The target is an acyl carrier protein from Streptosporangiales, one of a family that carries growing acyl chains between enzymes. Its binding site spans helices and adjoining loops, mixing charged and hydrophobic side chains.

Target sequence: MSDKEIFEELRSIYAHLLAVDPATLTMDTDLRRDLEVDSLDLAEVARAAEERFGCSLDFDLAIRLRTVADAVALVRAAADRDLPVRAG

Starting minibinder, 90 residues: MVDEVLRIIDEHEAEMAEAARRSPPTWQDILRAYVRVIRDVKELLRGDDSEEARAIKQELLNLLEEMLAEPGMSWEEVFARLRARIEAFQ

Computed backbone of the complex, before any changes:
Amino acid sequence: MSDKEIFEELRSIYAHLLAVDPATLTMDTDLRRDLEVDSLDLAEVARAAEERFGCSLDFDLAIRLRTVADAVALVRAAADRDLPVRAG
Amino acid sequence: MVDEVLRIIDEHEAEMAEAARRSPPTWQDILRAYVRVIRDVKELLRGDDSEEARAIKQELLNLLEEMLAEPGMSWEEVFARLRARIEAFQ
Repeated sequence: MSDKEIFEELRSIYAHLLAVDPATLTMDTDLRRDLEVDSLDLAEVARAAEERFGCSLDFDLAIRLRTVADAVALVRAAADRDLPVRAG
Repeated sequence: MVDEVLRIIDEHEAEMAEAARRSPPTWQDILRAYVRVIRDVKELLRGDDSEEARAIKQELLNLLEEMLAEPGMSWEEVFARLRARIEAFQ
């Protein structure tokens, strides 16, 4: 799954759960500063992302993310770990 | 409403207690369990715009932030703090 595909899915999740215009989201978007979300919001997004991508996320990291790019990297790493290649 | 929230808390605590007898929960297990409590409580409160519903949601956020500031809080402490916060609404 490519970074572009992950970004598009995350953009959809952010738009639905956070009521933000998906067109304003880029890889550089700062989740807390630009979208004014709180930790409860980020926890909900993390749960939705696990369901959408079929992976297990590190919730301590997921709730502390800064940018959309950080979220893409977290999902990509988790998706790779769910294959029997590396212990997570 | 508060009684229903406490029932959700009790169910999740029982599940965590049973799992903990098999193996010690990790910090991630505890966080994930709490996020599932958040999901169920928010679903219960869906469409409820009362001040009480908003205050309950705020208490969930406050405890989550305490957990993030004190990594390694035991699951027993998490559920004890959660129950105490919700019982204050009775």

All structures and outcomes here are computed predictions, not experimental measurements. Target residues are always marked as such; all others belong to the binder.

## Candidate 1: R32T/I38K/K42E

On binder helix 2, R32 touches target E50, L57 and F59, I38 rests on target L40, and K42 pairs with target E44. Predicted binding deteriorates versus the starting design, and no reliable pose emerges. Removing two salt bridges and putting a charge against a leucine could each contribute.

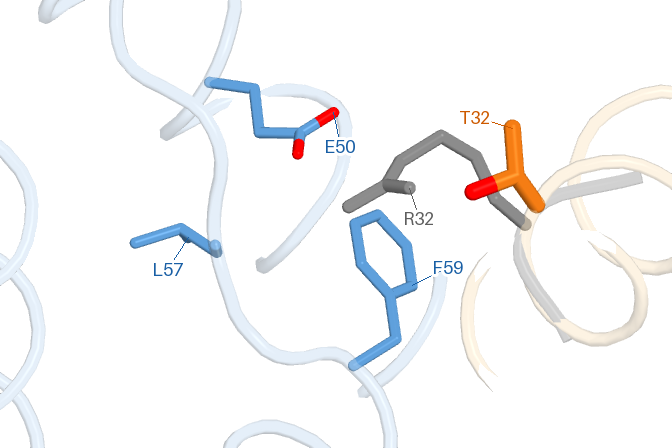
R32T overlaid on the earlier pose, with the old side chain gray, the new one orange, and target E50, L57 and F59 blue. Each close-up shows one of several predicted models, with close polar atoms joined by dashes; some don't hold up in repeat predictions, and the text doesn't count them.

## Candidate 2: R36D

R36, on helix 2, has no lasting target contact. Swapped into the starting design, R36D greatly boosts predicted binding and is carried forward. D36 forms a salt bridge with target R47, R32 now lies against that arginine too, and Q28 gains a hydrogen bond to target D60. The likely benefit is turning repulsion near target R47 into attraction.

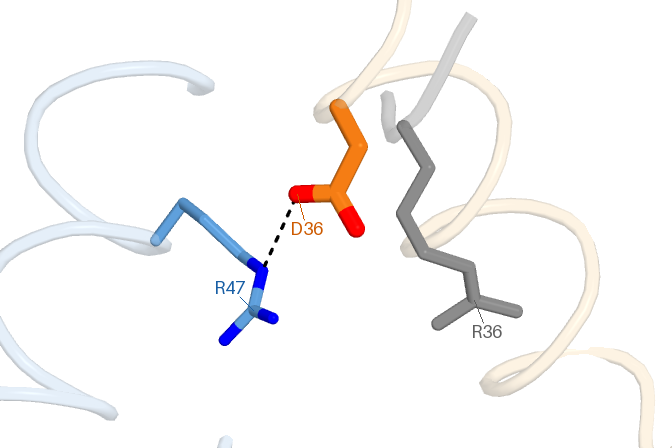
R36D beside target R47.

## Candidate 3: W27H

W27, on helix 2, hydrogen-bonds to target D60. With histidine there, predicted binding suffers badly, and the binder cannot be placed with confidence. Histidine can also donate a hydrogen bond, so the contacts alone do not explain the loss.

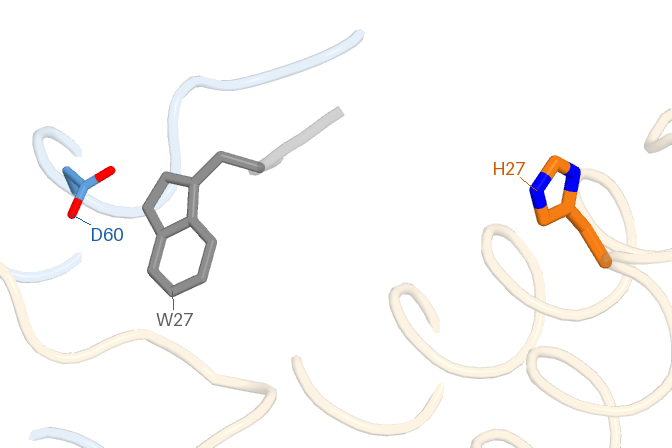
W27H overlaid on the earlier pose, near target D60.

## Candidate 4: R32D/K42H/L68M

R32 forms a salt bridge with target E50, K42 pairs with target D41 and E44, and L68 on helix 3 touches target D60 and I63. The predicted consequence for complex formation is a large loss. No dependable pose results. Giving up two positive charges that face acidic residues is a plausible cause, though no mutation is isolated.

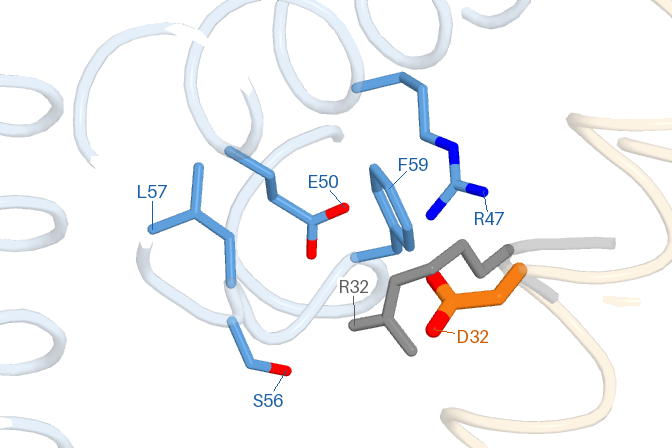
R32D with target R47, E50 and F59.

## Candidate 5: Q28M

Q28, on helix 2, hydrogen-bonds to target D58 and D60 and the backbone of target F59. This candidate is predicted to bind more weakly than the best design so far. M28 lies against target D58 and F59 without those bonds, and W27 loses its bond to target D60. Nonpolar contact apparently cannot replace the amide's hydrogen bonding.

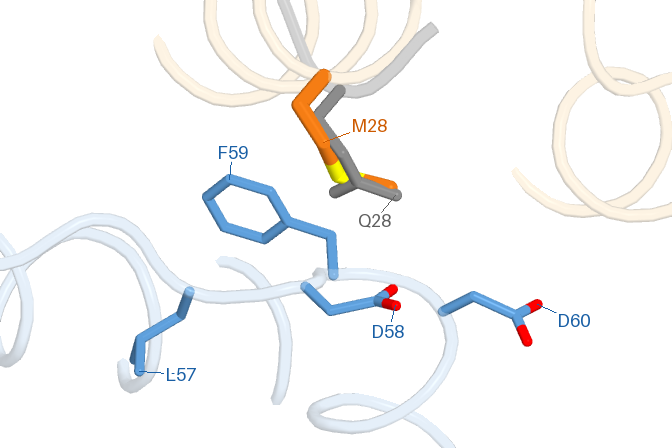
Q28M beside target L57, D58, F59 and D60.

## Candidate 6: L61V

L61, on helix 3, sits against target S39 and L40. Predicted binding deteriorates sharply versus the best design so far. V61 reaches only target L40. Although V35 gains contact with target E44, W27, L60 and L64 lose target D60, L40 and I63, respectively. Valine is shorter and less suited to helices, and may shift how the binder sits.

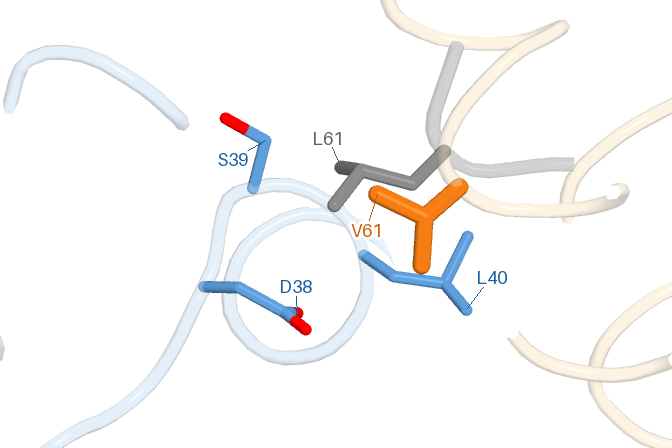
L61V with target D38, S39 and L40.

## Candidate 7: W27Q

Glutamine replaces the tryptophan that bonds to target D60. Swapped into the best design so far, it severely impairs modelled binding, leaving no trustworthy pose. A flexible amide may position its hydrogen-bond donor less well than a rigid ring.

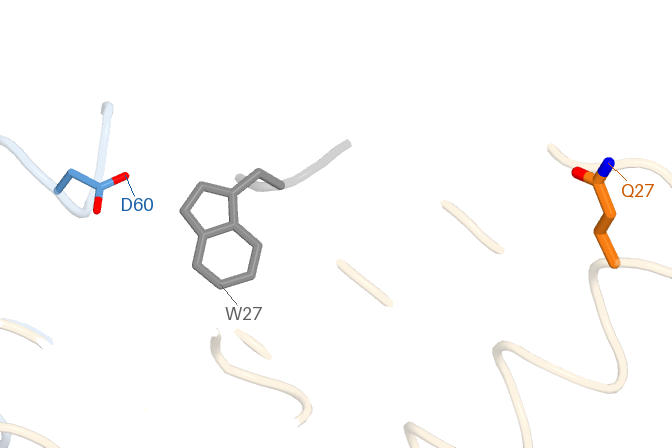
W27Q superimposed on the earlier pose, with target D60.

## Candidate 8: Q28W

This mutation replaces the glutamine that bonds to target D58, F59 and D60. Predicted binding suffers heavily. W28 merely rests on target D58, W27 loses its bond to target D60, and packing falls away at target E44 and I63. The bulky ring probably fits poorly where a small polar group sat.

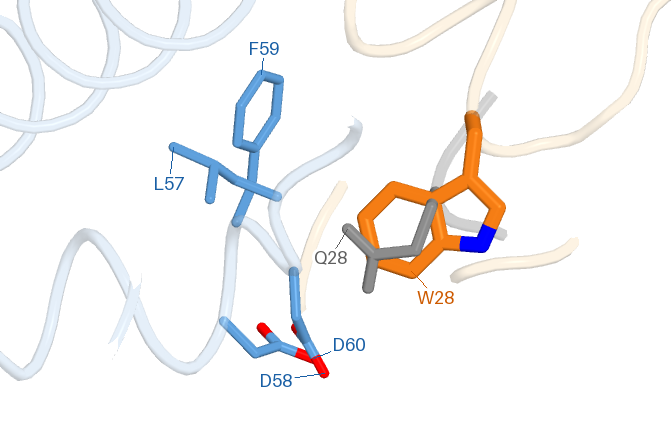
Q28W near target L57, D58, F59 and D60.

## Candidate 9: D3G

D3, on helix 1, makes no persistent target contact. The mutation makes essentially no difference to predicted complex formation and is not kept. G3 makes no such contact either, presumably because it lies away from the interface.

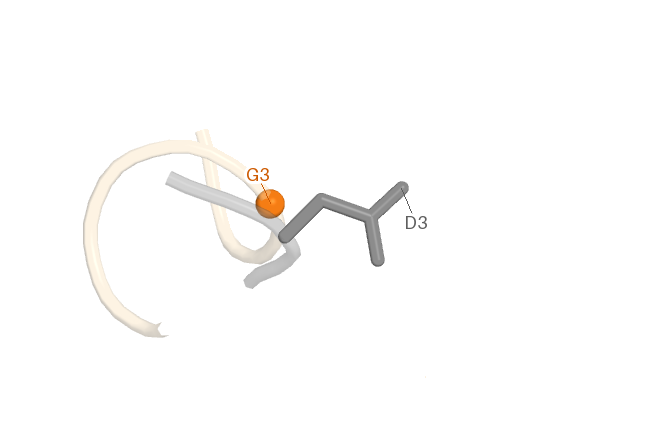
D3G, with no target residue near enough to draw.

## Candidate 10: D36E/L60S/L61Y

D36 pairs with target R47, while L60 and L61 on helix 3 meet target L40, and L61 also target S39. This candidate is expected to bind far more weakly than the best design so far. E36 keeps the salt bridge, but S60 only grazes target L40, Y61 contacts target D38 and S39, and W27 loses its hydrogen bond. Poorer cover of target L40 is a likely contributor.

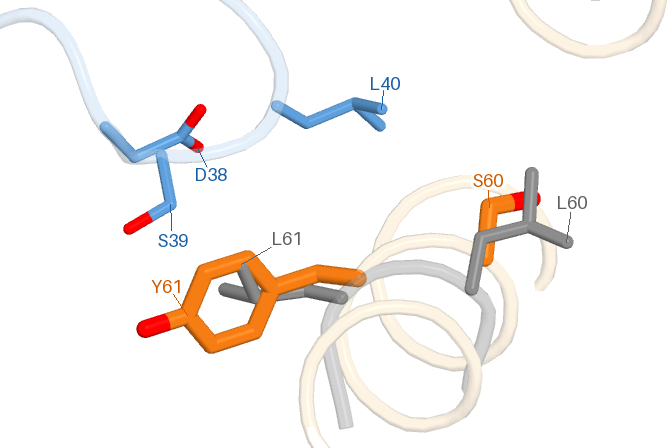
L61Y and L60S with target D38, S39 and L40.

## Candidate 11: W27H/I38F/L64F

W27 bonds to target D60, I38 touches target L40, and L64 on helix 3 meets target S39, L40 and I63. Predicted binding improves over the best design so far, and all three mutations are carried forward.

H27 keeps the bond to target D60, F38 covers target L40 and E44, and F64 covers target S39, L40 and A43. Some contacts lapse, including the salt bridge from K42 to target D41. Since W27H alone does badly, the phenylalanines probably compensate by enclosing target L40 more fully, though their separate shares are unknown.

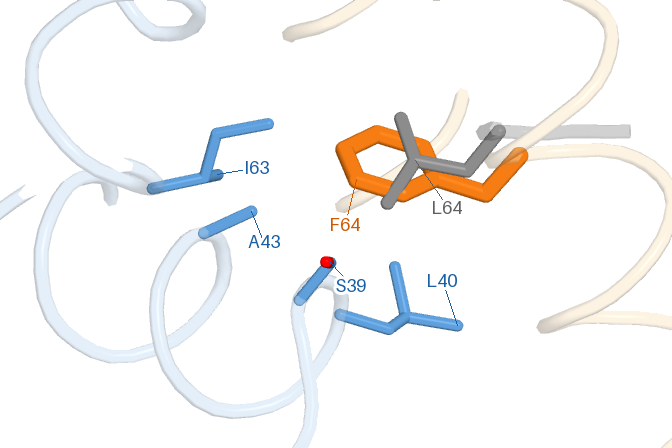
L64F with target S39, L40, A43 and I63.

## Candidate 12: L31Y/R32F/K42Y

On helix 2, L31 and R32 touch target F59, while R32 and K42 pair with target E50 and E44, respectively. Swapped into the best design so far, these mutations strongly impair predicted binding. Y31 and F32 still meet target F59, but Y42 only brushes target L17. Both salt bridges vanish, as do the bonds from Q28 to target D58 and D60. Added aromatic packing seems a poor trade for these polar contacts.

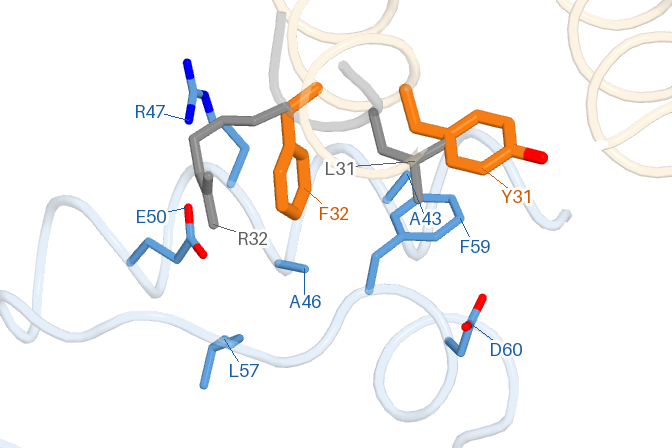
R32F and L31Y with target A46, R47, E50 and F59.

## Candidate 13: Q28N/F38D/L68K

Q28 bonds to target D58, F59 and D60, F38 covers target L40 and E44, and L68 touches target I63. Predicted binding is essentially unaffected, and the mutations are not kept.

N28 bonds to the backbone of target L57 and F59. The binder's D38 still touches target L40 but nears the like-charged target E44. K68 retains target I63 and bonds to target S39, though close to target R32, and K42 regains target D41. The new polar contacts may offset the repulsions.

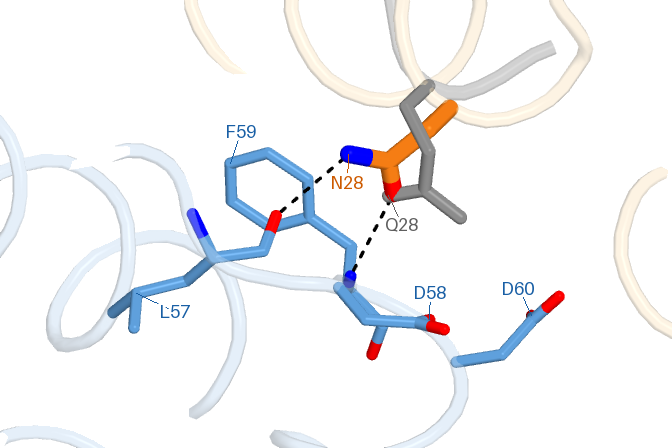
Q28N beside target L57, D58, F59 and D60.

## Candidate 14: R32E/R39E/F64K

R32 and R39, on helix 2, pair with target E50 and E51, while F64 covers target S39, L40 and A43. The computed consequence for complex formation is a large loss, with no credible pose. Probably the glutamates repel the target's acids, and lysine suits the largely nonpolar patch poorly.

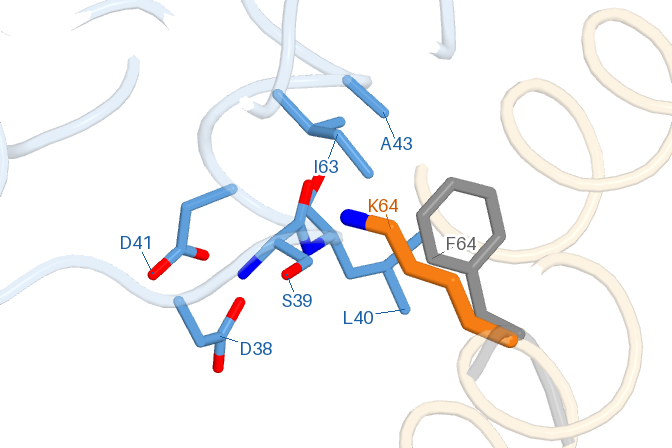
F64K overlaid on the earlier pose, near target S39, L40 and A43.

## Candidate 15: H27K

H27 hydrogen-bonds to target D60. The lysine candidate is predicted to bind far more weakly than the best design so far, and its placement is uncertain. Complementary charge seems insufficient here; ring shape may matter more.

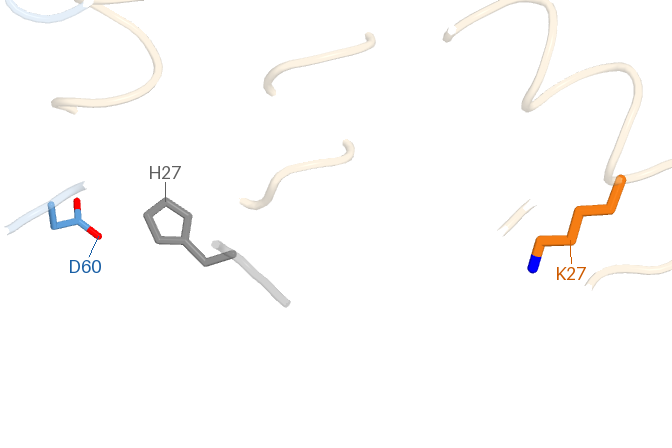
H27K superimposed on the earlier pose, beside target D60.

## Candidate 16: Q28V/V35D/F64H

Q28 bonds to target D58, F59 and D60; V35 on helix 2 nestles among target A43, E44, R47 and F59; and F64 covers target S39, L40 and A43. Predicted binding deteriorates steeply versus the best design so far, and no reliable complex emerges. Lost hydrogen bonds, a buried charge and a more polar ring could all contribute.

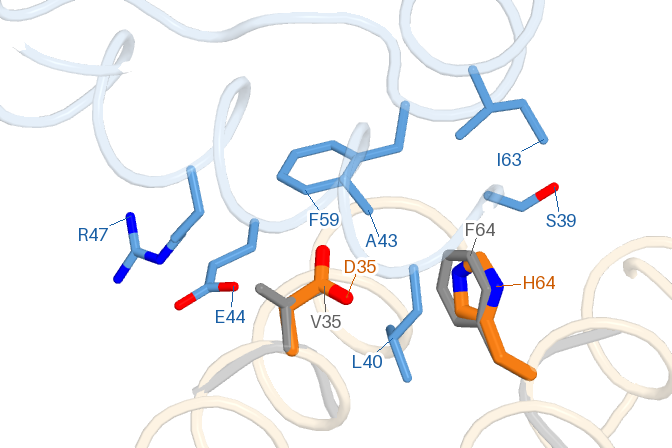
V35D and F64H overlaid on the earlier pose, with target L40, A43, E44, R47 and F59.

## Candidate 17: Q28R/F38Y/L60F

Q28 bonds to target D58, F59 and D60, F38 lies on target L40 and E44, and L60 just grazes target L40. Swapped into the best design so far, the mutations greatly impair modelled binding and leave the pose unresolved. Three larger side chains may crowd the interface, but no contacts are available to confirm this.

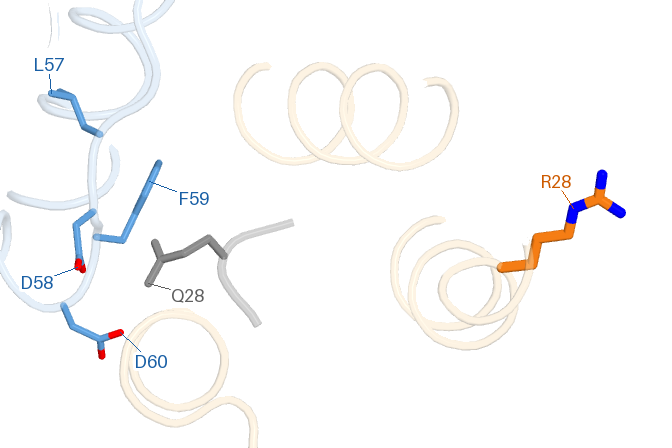
Q28R overlaid on the earlier pose, near target L57, D58, F59 and D60.

## Candidate 18: R32D/F64M/L68I

R32 pairs with target E50, F64 covers target S39, L40 and A43, and L68 meets target I63. Predicted binding suffers severely, with no convincing pose. An acid facing target E50 is a plausible cause, although the helix 3 mutations may share the blame.

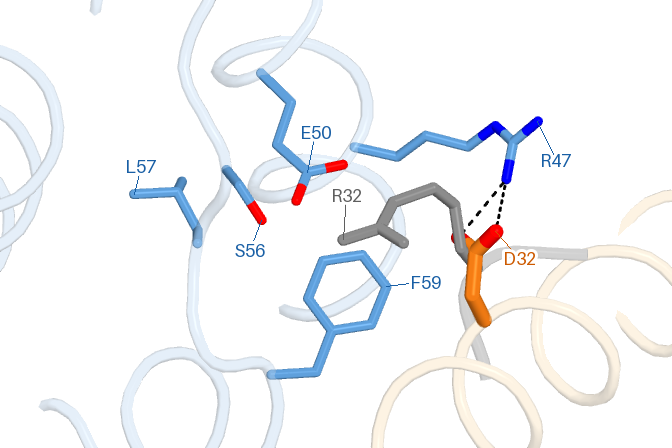
R32D beside target R47, E50 and F59.

## The final design

The best design overall is candidate 11, carrying W27H/R36D/I38F/L64F. It is predicted to bind far better than the start, with a confidently modelled interface.

Final sequence: MVDEVLRIIDEHEAEMAEAARRSPPTHQDILRAYVDVFRDVKELLRGDDSEEARAIKQELLNLFEEMLAEPGMSWEEVFARLRARIEAFQ

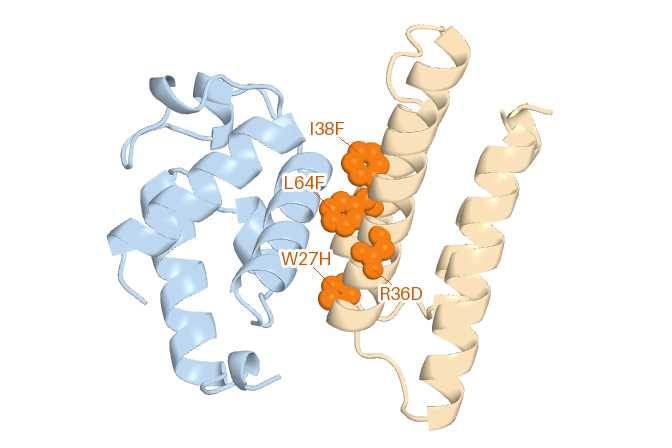
The final complex, with the target pale blue, the binder pale orange, and side chains that differ from the start as orange spheres.

## What this target wants

The predictions favor matched charges along helix 2. The clearest case is an acid at position 36, facing target R47. R32, R39 and K42 supply positive partners for target E50, E51 and E44. Every candidate removing any of these three fares worse, though always with several mutations at once.

They also favor hydrophobic cover: L31 and V35 against target F59, and F38, L61 and F64 around target L40. Positions 38 and 68 seem more forgiving, accepting charges in one combination.

Near target D58 and D60, the predictions prefer an amide at position 28 and a hydrogen-bonding ring at 27, either tryptophan or, alongside the two phenylalanines, histidine. They argue against glutamine or lysine at 27, nonpolar or bulky residues at 28, shortening L61 to valine, and acids facing target E50 and E51.